# Side-chain requirements of a minibinder against a tail assembly chaperone

The binder covered a largely helical surface of the tail assembly chaperone, where nonpolar side chains and a phenylalanine-bearing loop lay among charged residues. The 68-residue minibinder met this surface with its helices 1 and 3. All structures, and every gain, loss or lack of change described here, were computed rather than measured.

Target sequence: MSNELDNVTSFEDRNVERFGGERRETKAPFRFQIGESPVFAVEEPDSDTVMDIEEAKTSRSILKLFLGDQYTEVADYLGPEHPDTLVDVIRAMSQHFGIFDGEAAMNRSQRRSRDRRRNGRR

Starting binder sequence: SFLMPLLEIMAPKYLKALAKHYGVPVPSPEDQANLARSVYDAAQGKTSDEIFDLFMEAFKRYMAARGQ

The predicted pose of the binder on its target:
Amino acid sequence: MSNELDNVTSFEDRNVERFGGERRETKAPFRFQIGESPVFAVEEPDSDTVMDIEEAKTSRSILKLFLGDQYTEVADYLGPEHPDTLVDVIRAMSQHFGIFDGEAAMNRSQRRSRDRRRNGRR
Amino acid sequence: SFLMPLLEIMAPKYLKALAKHYGVPVPSPEDQANLARSVYDAAQGKTSDEIFDLFMEAFKRYMAARGQ
């Protein structure tokens, strides 16, 4: 009597983990206003954009990367505002989309440390 | 300068990961702010990954000072 699906452990030549291509639930757009502005809606950034944000060194670069073609309009509303308003918007977007992921940063840091040891540098 | 606010954005995320890695409590908000301030000078002109490494070194000193 056979009534179960066989679960077969992957063989050695089939231990390739495939990622991507599937539909994933995306995070909701981040919606915000600056004073009397229209409501802006920012879509979840793709992986390339997230990596660029994490390498960016200025608020302007981060804002451009999040906002894409909306940057100029948003920047026009932000320009008269207190600098803390700019920081608040970037903080809220970063939190909403999970940017500056600490576990990913840890993994990259551990890899850099391992590479330095292999090269004899300490 | 945008650097100190950026460090304040990074600090909760990075210090939570560091606390998890070393198996210790997440620092209080006050201690997080002090750690961010402590890396400010070295963080000038650095990427987020370089800043993470600065936070790691500061965190080791923080743990040592608390006997952890």
């Amino acid at each position: 009597m056979s009534n179960e699906l066989d679960n077969v452990t992957s063989f050695e030549d089939r231990n390739v983990e495939r990622f991507g291509g599937e539909r994933r639930e995306t995070k909701a757009p981040f919606r915000f206003q600056i004073g009397e502005s229209p409501v802006f809606a920012v879509e979840e950034p793709d992986s390339d954009t997230v990596m660029d944000i994490e390498e960016a060194k200025t608020s302007r670069s981060i804002l451009k990367l999040f906002l894409g073609d909306q940057y100029t309009e948003v920047a026009d509303y932000l320009g008269p505002e207190h600098p803390d308003t700019l920081v608040d918007v970037i903080r809220a977007m970063s939190q909403h989309f999970g940017i500056f992921d600490g576990e990913a940063a840890m993994n990259r840091s551990q890899r850099r440390s391992r590479d330095r040891r292999r090269n004899g540098r300490r | 300068s945008f650097l100190m606010p950026l460090l304040e954005i990074m600090a909760p995320k990075y210090l939570k990961a560091l606390a998890k890695h070393y198996g210790v409590p997440v620092p209080s908000p006050e201690d997080q702010a002090n750690l961010a301030r402590s890396v400010y000078d070295a963080a000038q002109g650095k990427t987020s990954d370089e800043i993470f490494d600065l936070f790691m070194e500061a965190f080791k000193r923080y743990m040592a000072a608390r006997g952890q």

Each design was made from the parent sequence, meaning the best one up to that point, and compared with it. All substitutions were in the binder.

## The binder loop and the contacting helices

K46D reversed the charge of a loop lysine that only grazed target K57. The design ranked far lower and could not be placed reliably on the target. So marginal a contact did not explain the size of the loss.

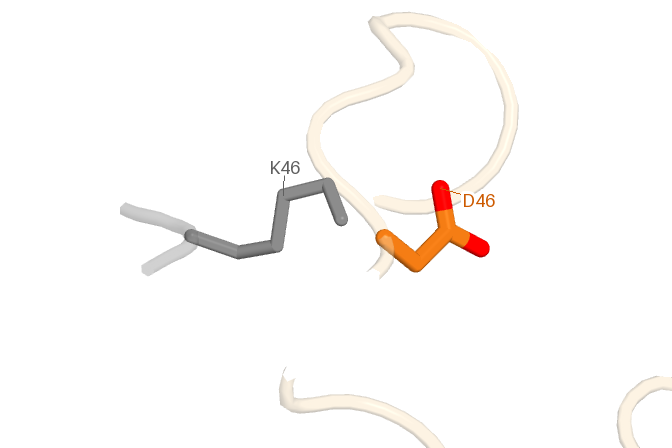
K46D is overlaid on the parent pose, with the old side chain gray and the new one orange; target residues, blue in close-ups, are too distant to appear. These views use one predicted model apiece and draw its polar contacts as dashes; the text counts only contacts that most of the models share.

K13I replaced a helix 1 lysine that hydrogen-bonded to the backbone of target I99 and lay against I99 and F100. The substitution was expected to reduce affinity. Isoleucine kept only the F100 contact, suggesting that it gave up the hydrogen bond without reaching a new partner.

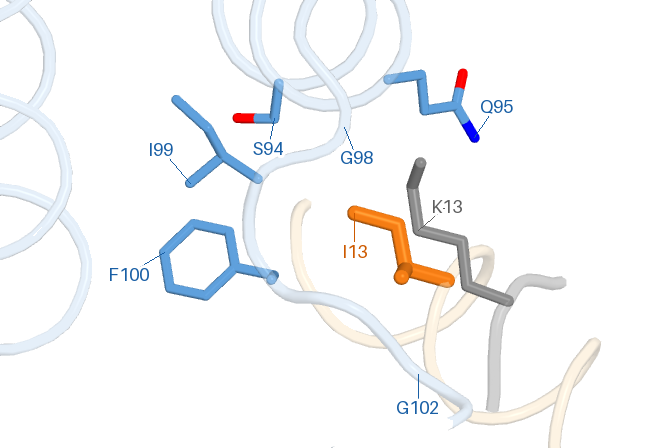
K13I is shown with target S94, Q95, I99 and F100.

F2M and F52S together removed the aromatic rings of binder F2, which rested on target S59 and V87, and binder F52, which covered target A105, M106 and S109. By the model, this design was far less likely to bind. No dependable pose emerged. Lost nonpolar packing was a plausible cause, although the substitutions were not tested separately.

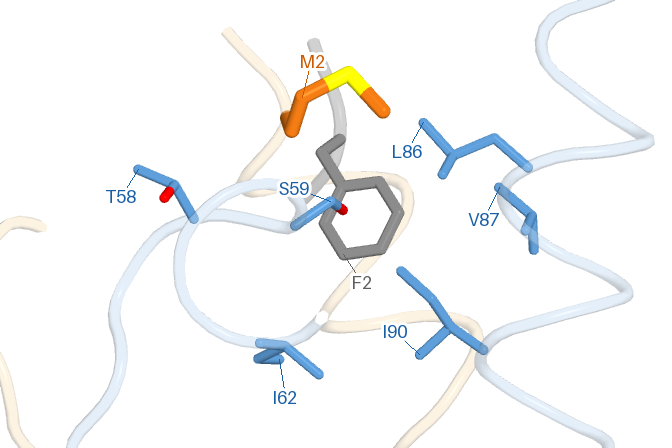
F2M is shown with target T58, S59, I62, V87 and I90.

K13L put leucine in place of the lysine beside target I99 and F100. The design ranked higher and became the parent sequence. Leucine lost the hydrogen bond but touched target R91 and Q95 as well as F100. It branches farther from the backbone than isoleucine, which may have let it reach that target helix.

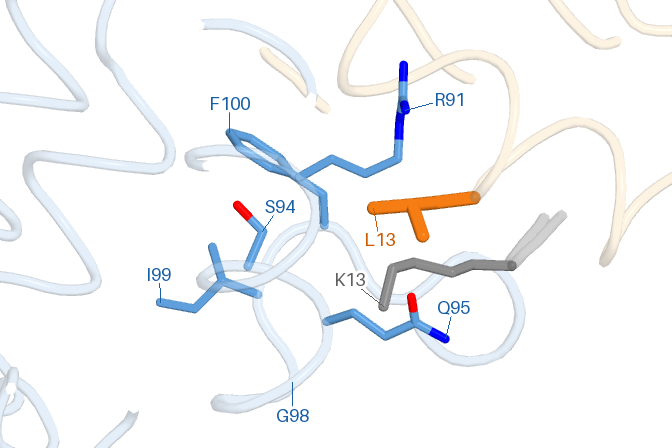
K13L is shown with target R91, Q95, I99 and F100.

## The contact face of helix 1

I9K introduced a charge where isoleucine had nestled among target V87, I90, R91 and F100. It came out far behind in the prediction. Lysine formed a salt bridge with target D88 but left I90 and F100, and the ion pair apparently could not make up for that hydrophobic packing.

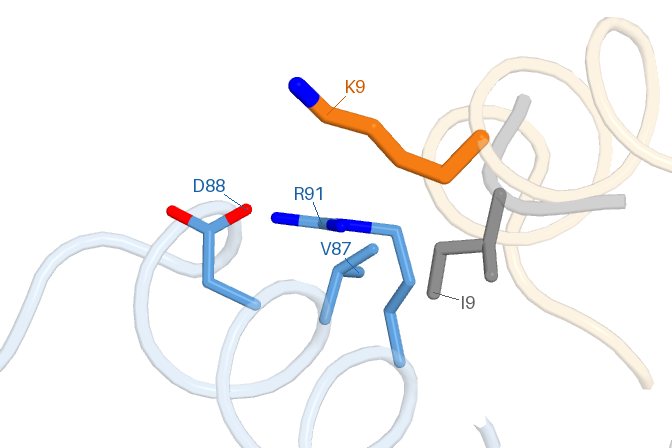
I9K is shown with target V87, D88 and R91, with the parent binder overlaid on the new pose.

L6K replaced a leucine that leaned on target K57 in this parent. The ranking was essentially unchanged, and the substitution was not kept. Lysine hydrogen-bonded to the backbone of target E54 and A56 and touched F100, so its long aliphatic stem may have stood in for leucine.

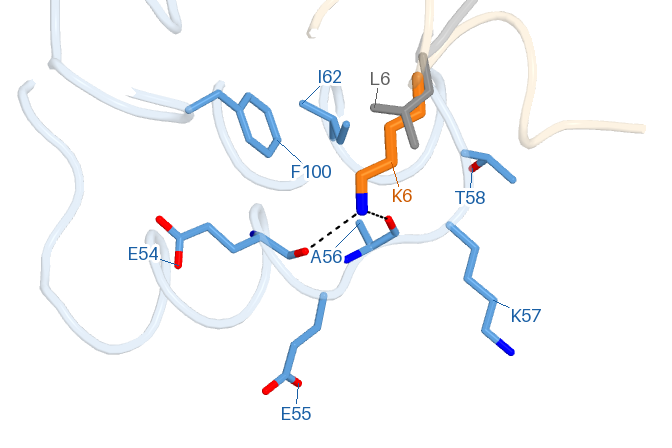
L6K is shown with target E54, A56, K57 and F100.

The next design combined L13Q, H21Y and M63K. Binder L13 had contacted target R91, Q95 and F100, binder H21 had met target M106, and M63 had no regular partner. The result was expected to be a weaker binder. Glutamine traded the leucine contacts for a hydrogen bond to the target I99 backbone, tyrosine touched target M106 and Q110, and K63 stayed free. Withdrawal from R91 and Q95 may have contributed, but was not isolated.

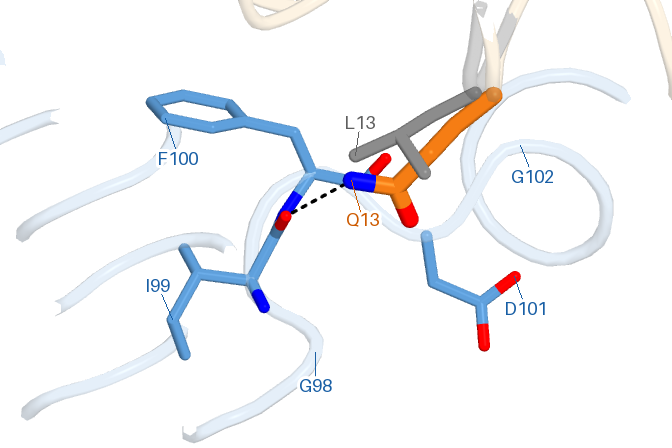
L13Q is shown with target G98, I99 and F100, with the parent binder overlaid on the new pose.

I9L and H21V altered the isoleucine against target V87, I90, R91 and F100 and the histidine against target M106. The pair ranked far lower. Leucine retained all but V87 and valine still reached M106, while binder L13 slipped off target F100. These modest shifts did not fully account for the drop.

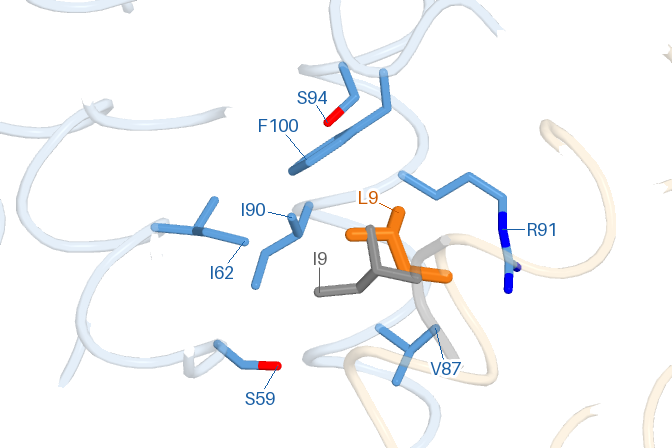
I9L is shown with target V87, I90, R91 and F100.

A17V enlarged an alanine that sat against target G102 and E103. The model judged the design less likely to bind. Valine kept those neighbors and added target M106, but its branched side chain may have been too bulky for so close an approach to the target backbone.

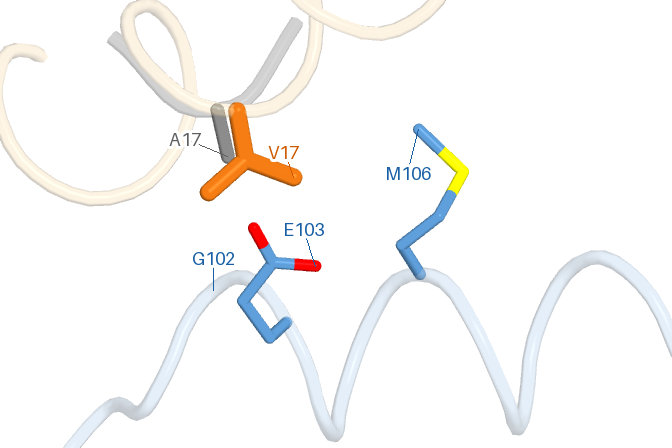
A17V is shown with target G102, E103 and M106.

## Helix 3 and the middle of helix 1

A64E changed a helix 3 alanine with no persistent target contact. The design came out about level in the prediction and was not carried forward. Glutamate found no partner either, consistent with a position outside the interface.

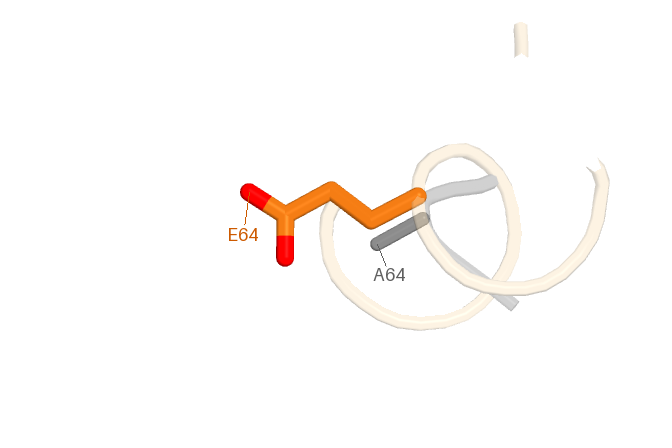
A64E is shown with no target residue near enough to draw.

L13Y and D49W replaced the leucine against target R91, Q95 and F100 and an aspartate that formed salt bridges with target R108 and R112. Together they were expected to reduce affinity sharply. The model found no convincing bound arrangement. Tryptophan could not supply the charge that complemented the arginines, a likely cost, although tyrosine may also have contributed.

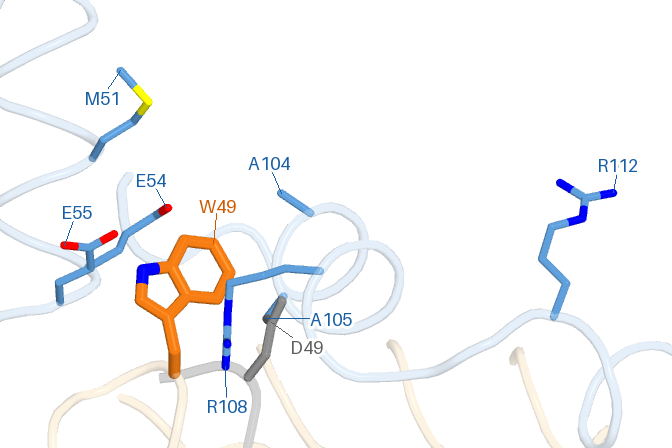
D49W is shown with target E54, A105, R108 and R112.

L3Y, Y14F and D53P were introduced together. Binder L3 had brushed target K57, Y14 had lain on target F100 and G102, and D53 had made a hydrogen bond to target S109 and a salt bridge with R112. The design fell far behind in the prediction. The new residues at 3 and 14 preserved their contacts, whereas proline made none. Losing those polar bonds, with proline's tendency to disrupt helices, offered a plausible but unisolated explanation.

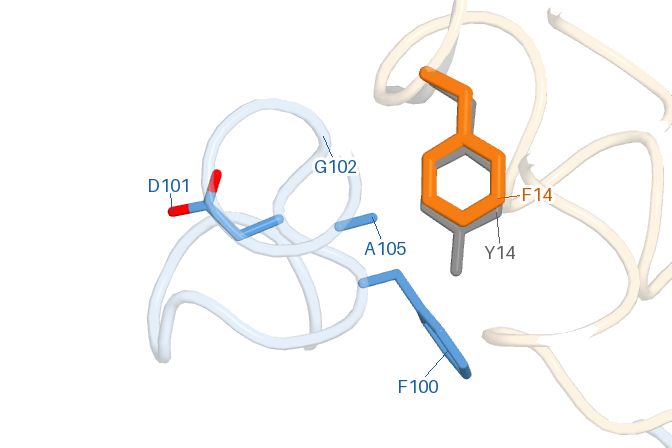
Y14F is shown with target F100, D101, G102 and A105.

L13R, E57D and M63R changed the leucine touching target R91, Q95 and F100, along with two helix 3 residues that lacked stable target contacts. This design ranked higher and became the parent sequence. Arginine 13 hydrogen-bonded to target S94 and Q95 and to the backbone of R91 and I99, while binder D57 and R63 remained unengaged. Like leucine, it reached R91 and Q95, and its added polar bonds may have helped, though the gain belonged to the combination.

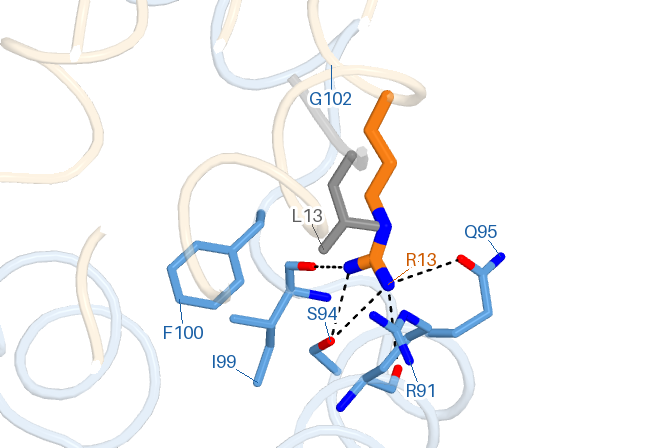
L13R is shown with target R91, S94, Q95 and I99.

## Packing around target I90, F100 and M106

L6A and A17S affected a leucine that now lay against target F100 and the alanine beside target G102 and E103. The design was expected to be a much weaker binder. Alanine 6 no longer reached the target, and serine hydrogen-bonded to the backbone of G102 and E103. Binder R13 also lost its hydrogen bond to target Q95. The truncation may have left a gap, or serine may have suited its site poorly.

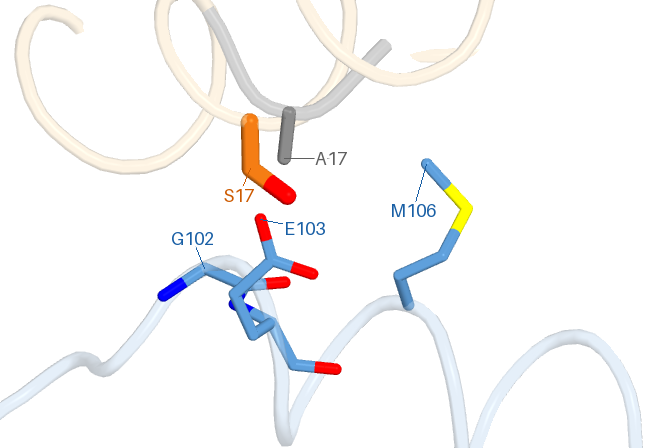
A17S is shown with target G102, E103 and M106.

I9M and K46R replaced an isoleucine that contacted target R91 in this parent and the lysine skimming target K57. The design ranked lower. Methionine touched target I90, R91 and F100, and arginine stayed at the fringe of K57, so the contacts did not explain the decline.

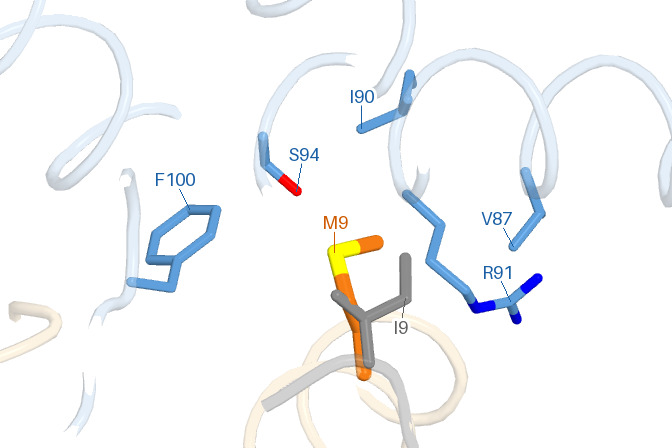
I9M is shown with target I90, R91 and F100.

P5D and M56L exchanged a proline against target V87 and a methionine against target M106. The pair was expected to enhance affinity, and both entered the parent sequence. Aspartate still met V87, while leucine left M106 and only brushed target S109. The contacts offered no clear reason, although removing proline may have steadied helix 1.

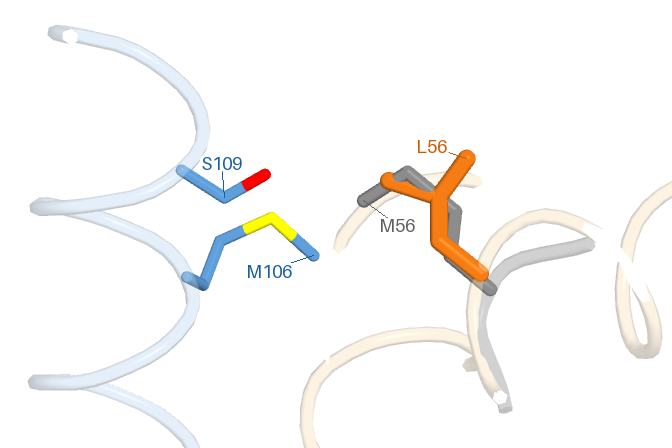
M56L is shown with target M106 and S109.

F2I replaced a ring that spanned target T58, S59, I62 and I90. It came out behind in the prediction. Isoleucine held T58 and S59 but lost I62 and I90, probably because it was too short to reach these nonpolar residues.

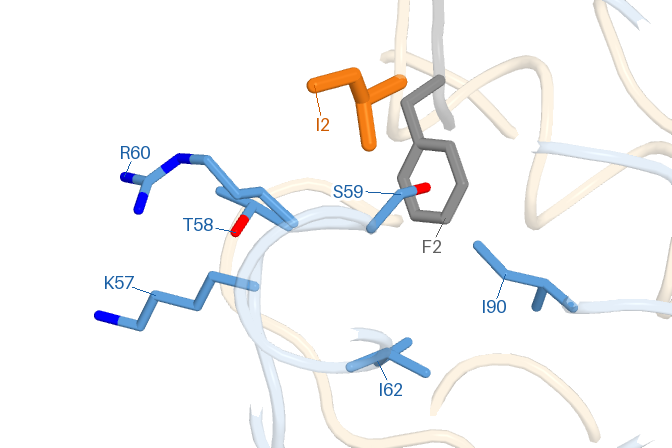
F2I is shown with target T58, S59, I62 and I90.

## The interface as a whole

The best design carried P5D, K13R, M56L, E57D and M63R relative to the start. It ranked far higher than the starting sequence, and its interface was predicted with confidence.

Final binder sequence: SFLMDLLEIMAPRYLKALAKHYGVPVPSPEDQANLARSVYDAAQGKTSDEIFDLFLDAFKRYRAARGQ

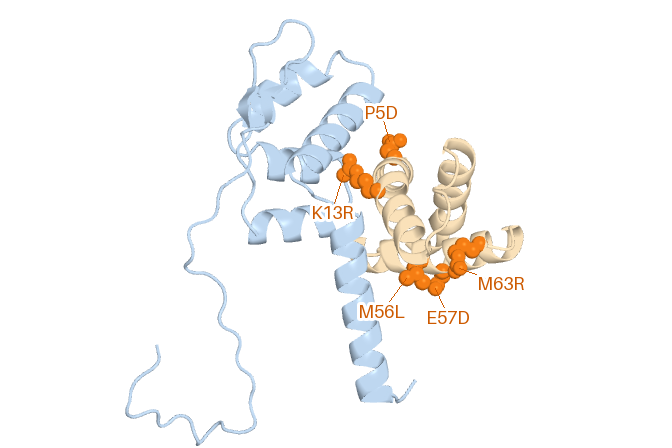
The final complex is shown with the target pale blue, the binder pale orange and the side chains that differ from the start as orange spheres.

On helix 1, the predictions favored a large hydrophobic residue at position 2, reaching target I62 and I90, isoleucine at 9 beside target R91, and a small alanine at 17 against target G102. Position 13 fared best when it reached target R91 and Q95, as leucine and arginine did. Binder L6, M10 and Y14 surrounded target F100, and position 6 also tolerated lysine.

On helix 3, the favored designs kept aromatic F52 against target A105 and M106, and acidic D49 and D53 at the basic patch formed by target R108 and R112, although these positions were tested only in combinations. The predictions argued against lysine at 9, aspartate at 46, β-branched residues at 2, 13 and 17 and, less directly, proline at 53. Additional contacts alone did not ensure a higher rank.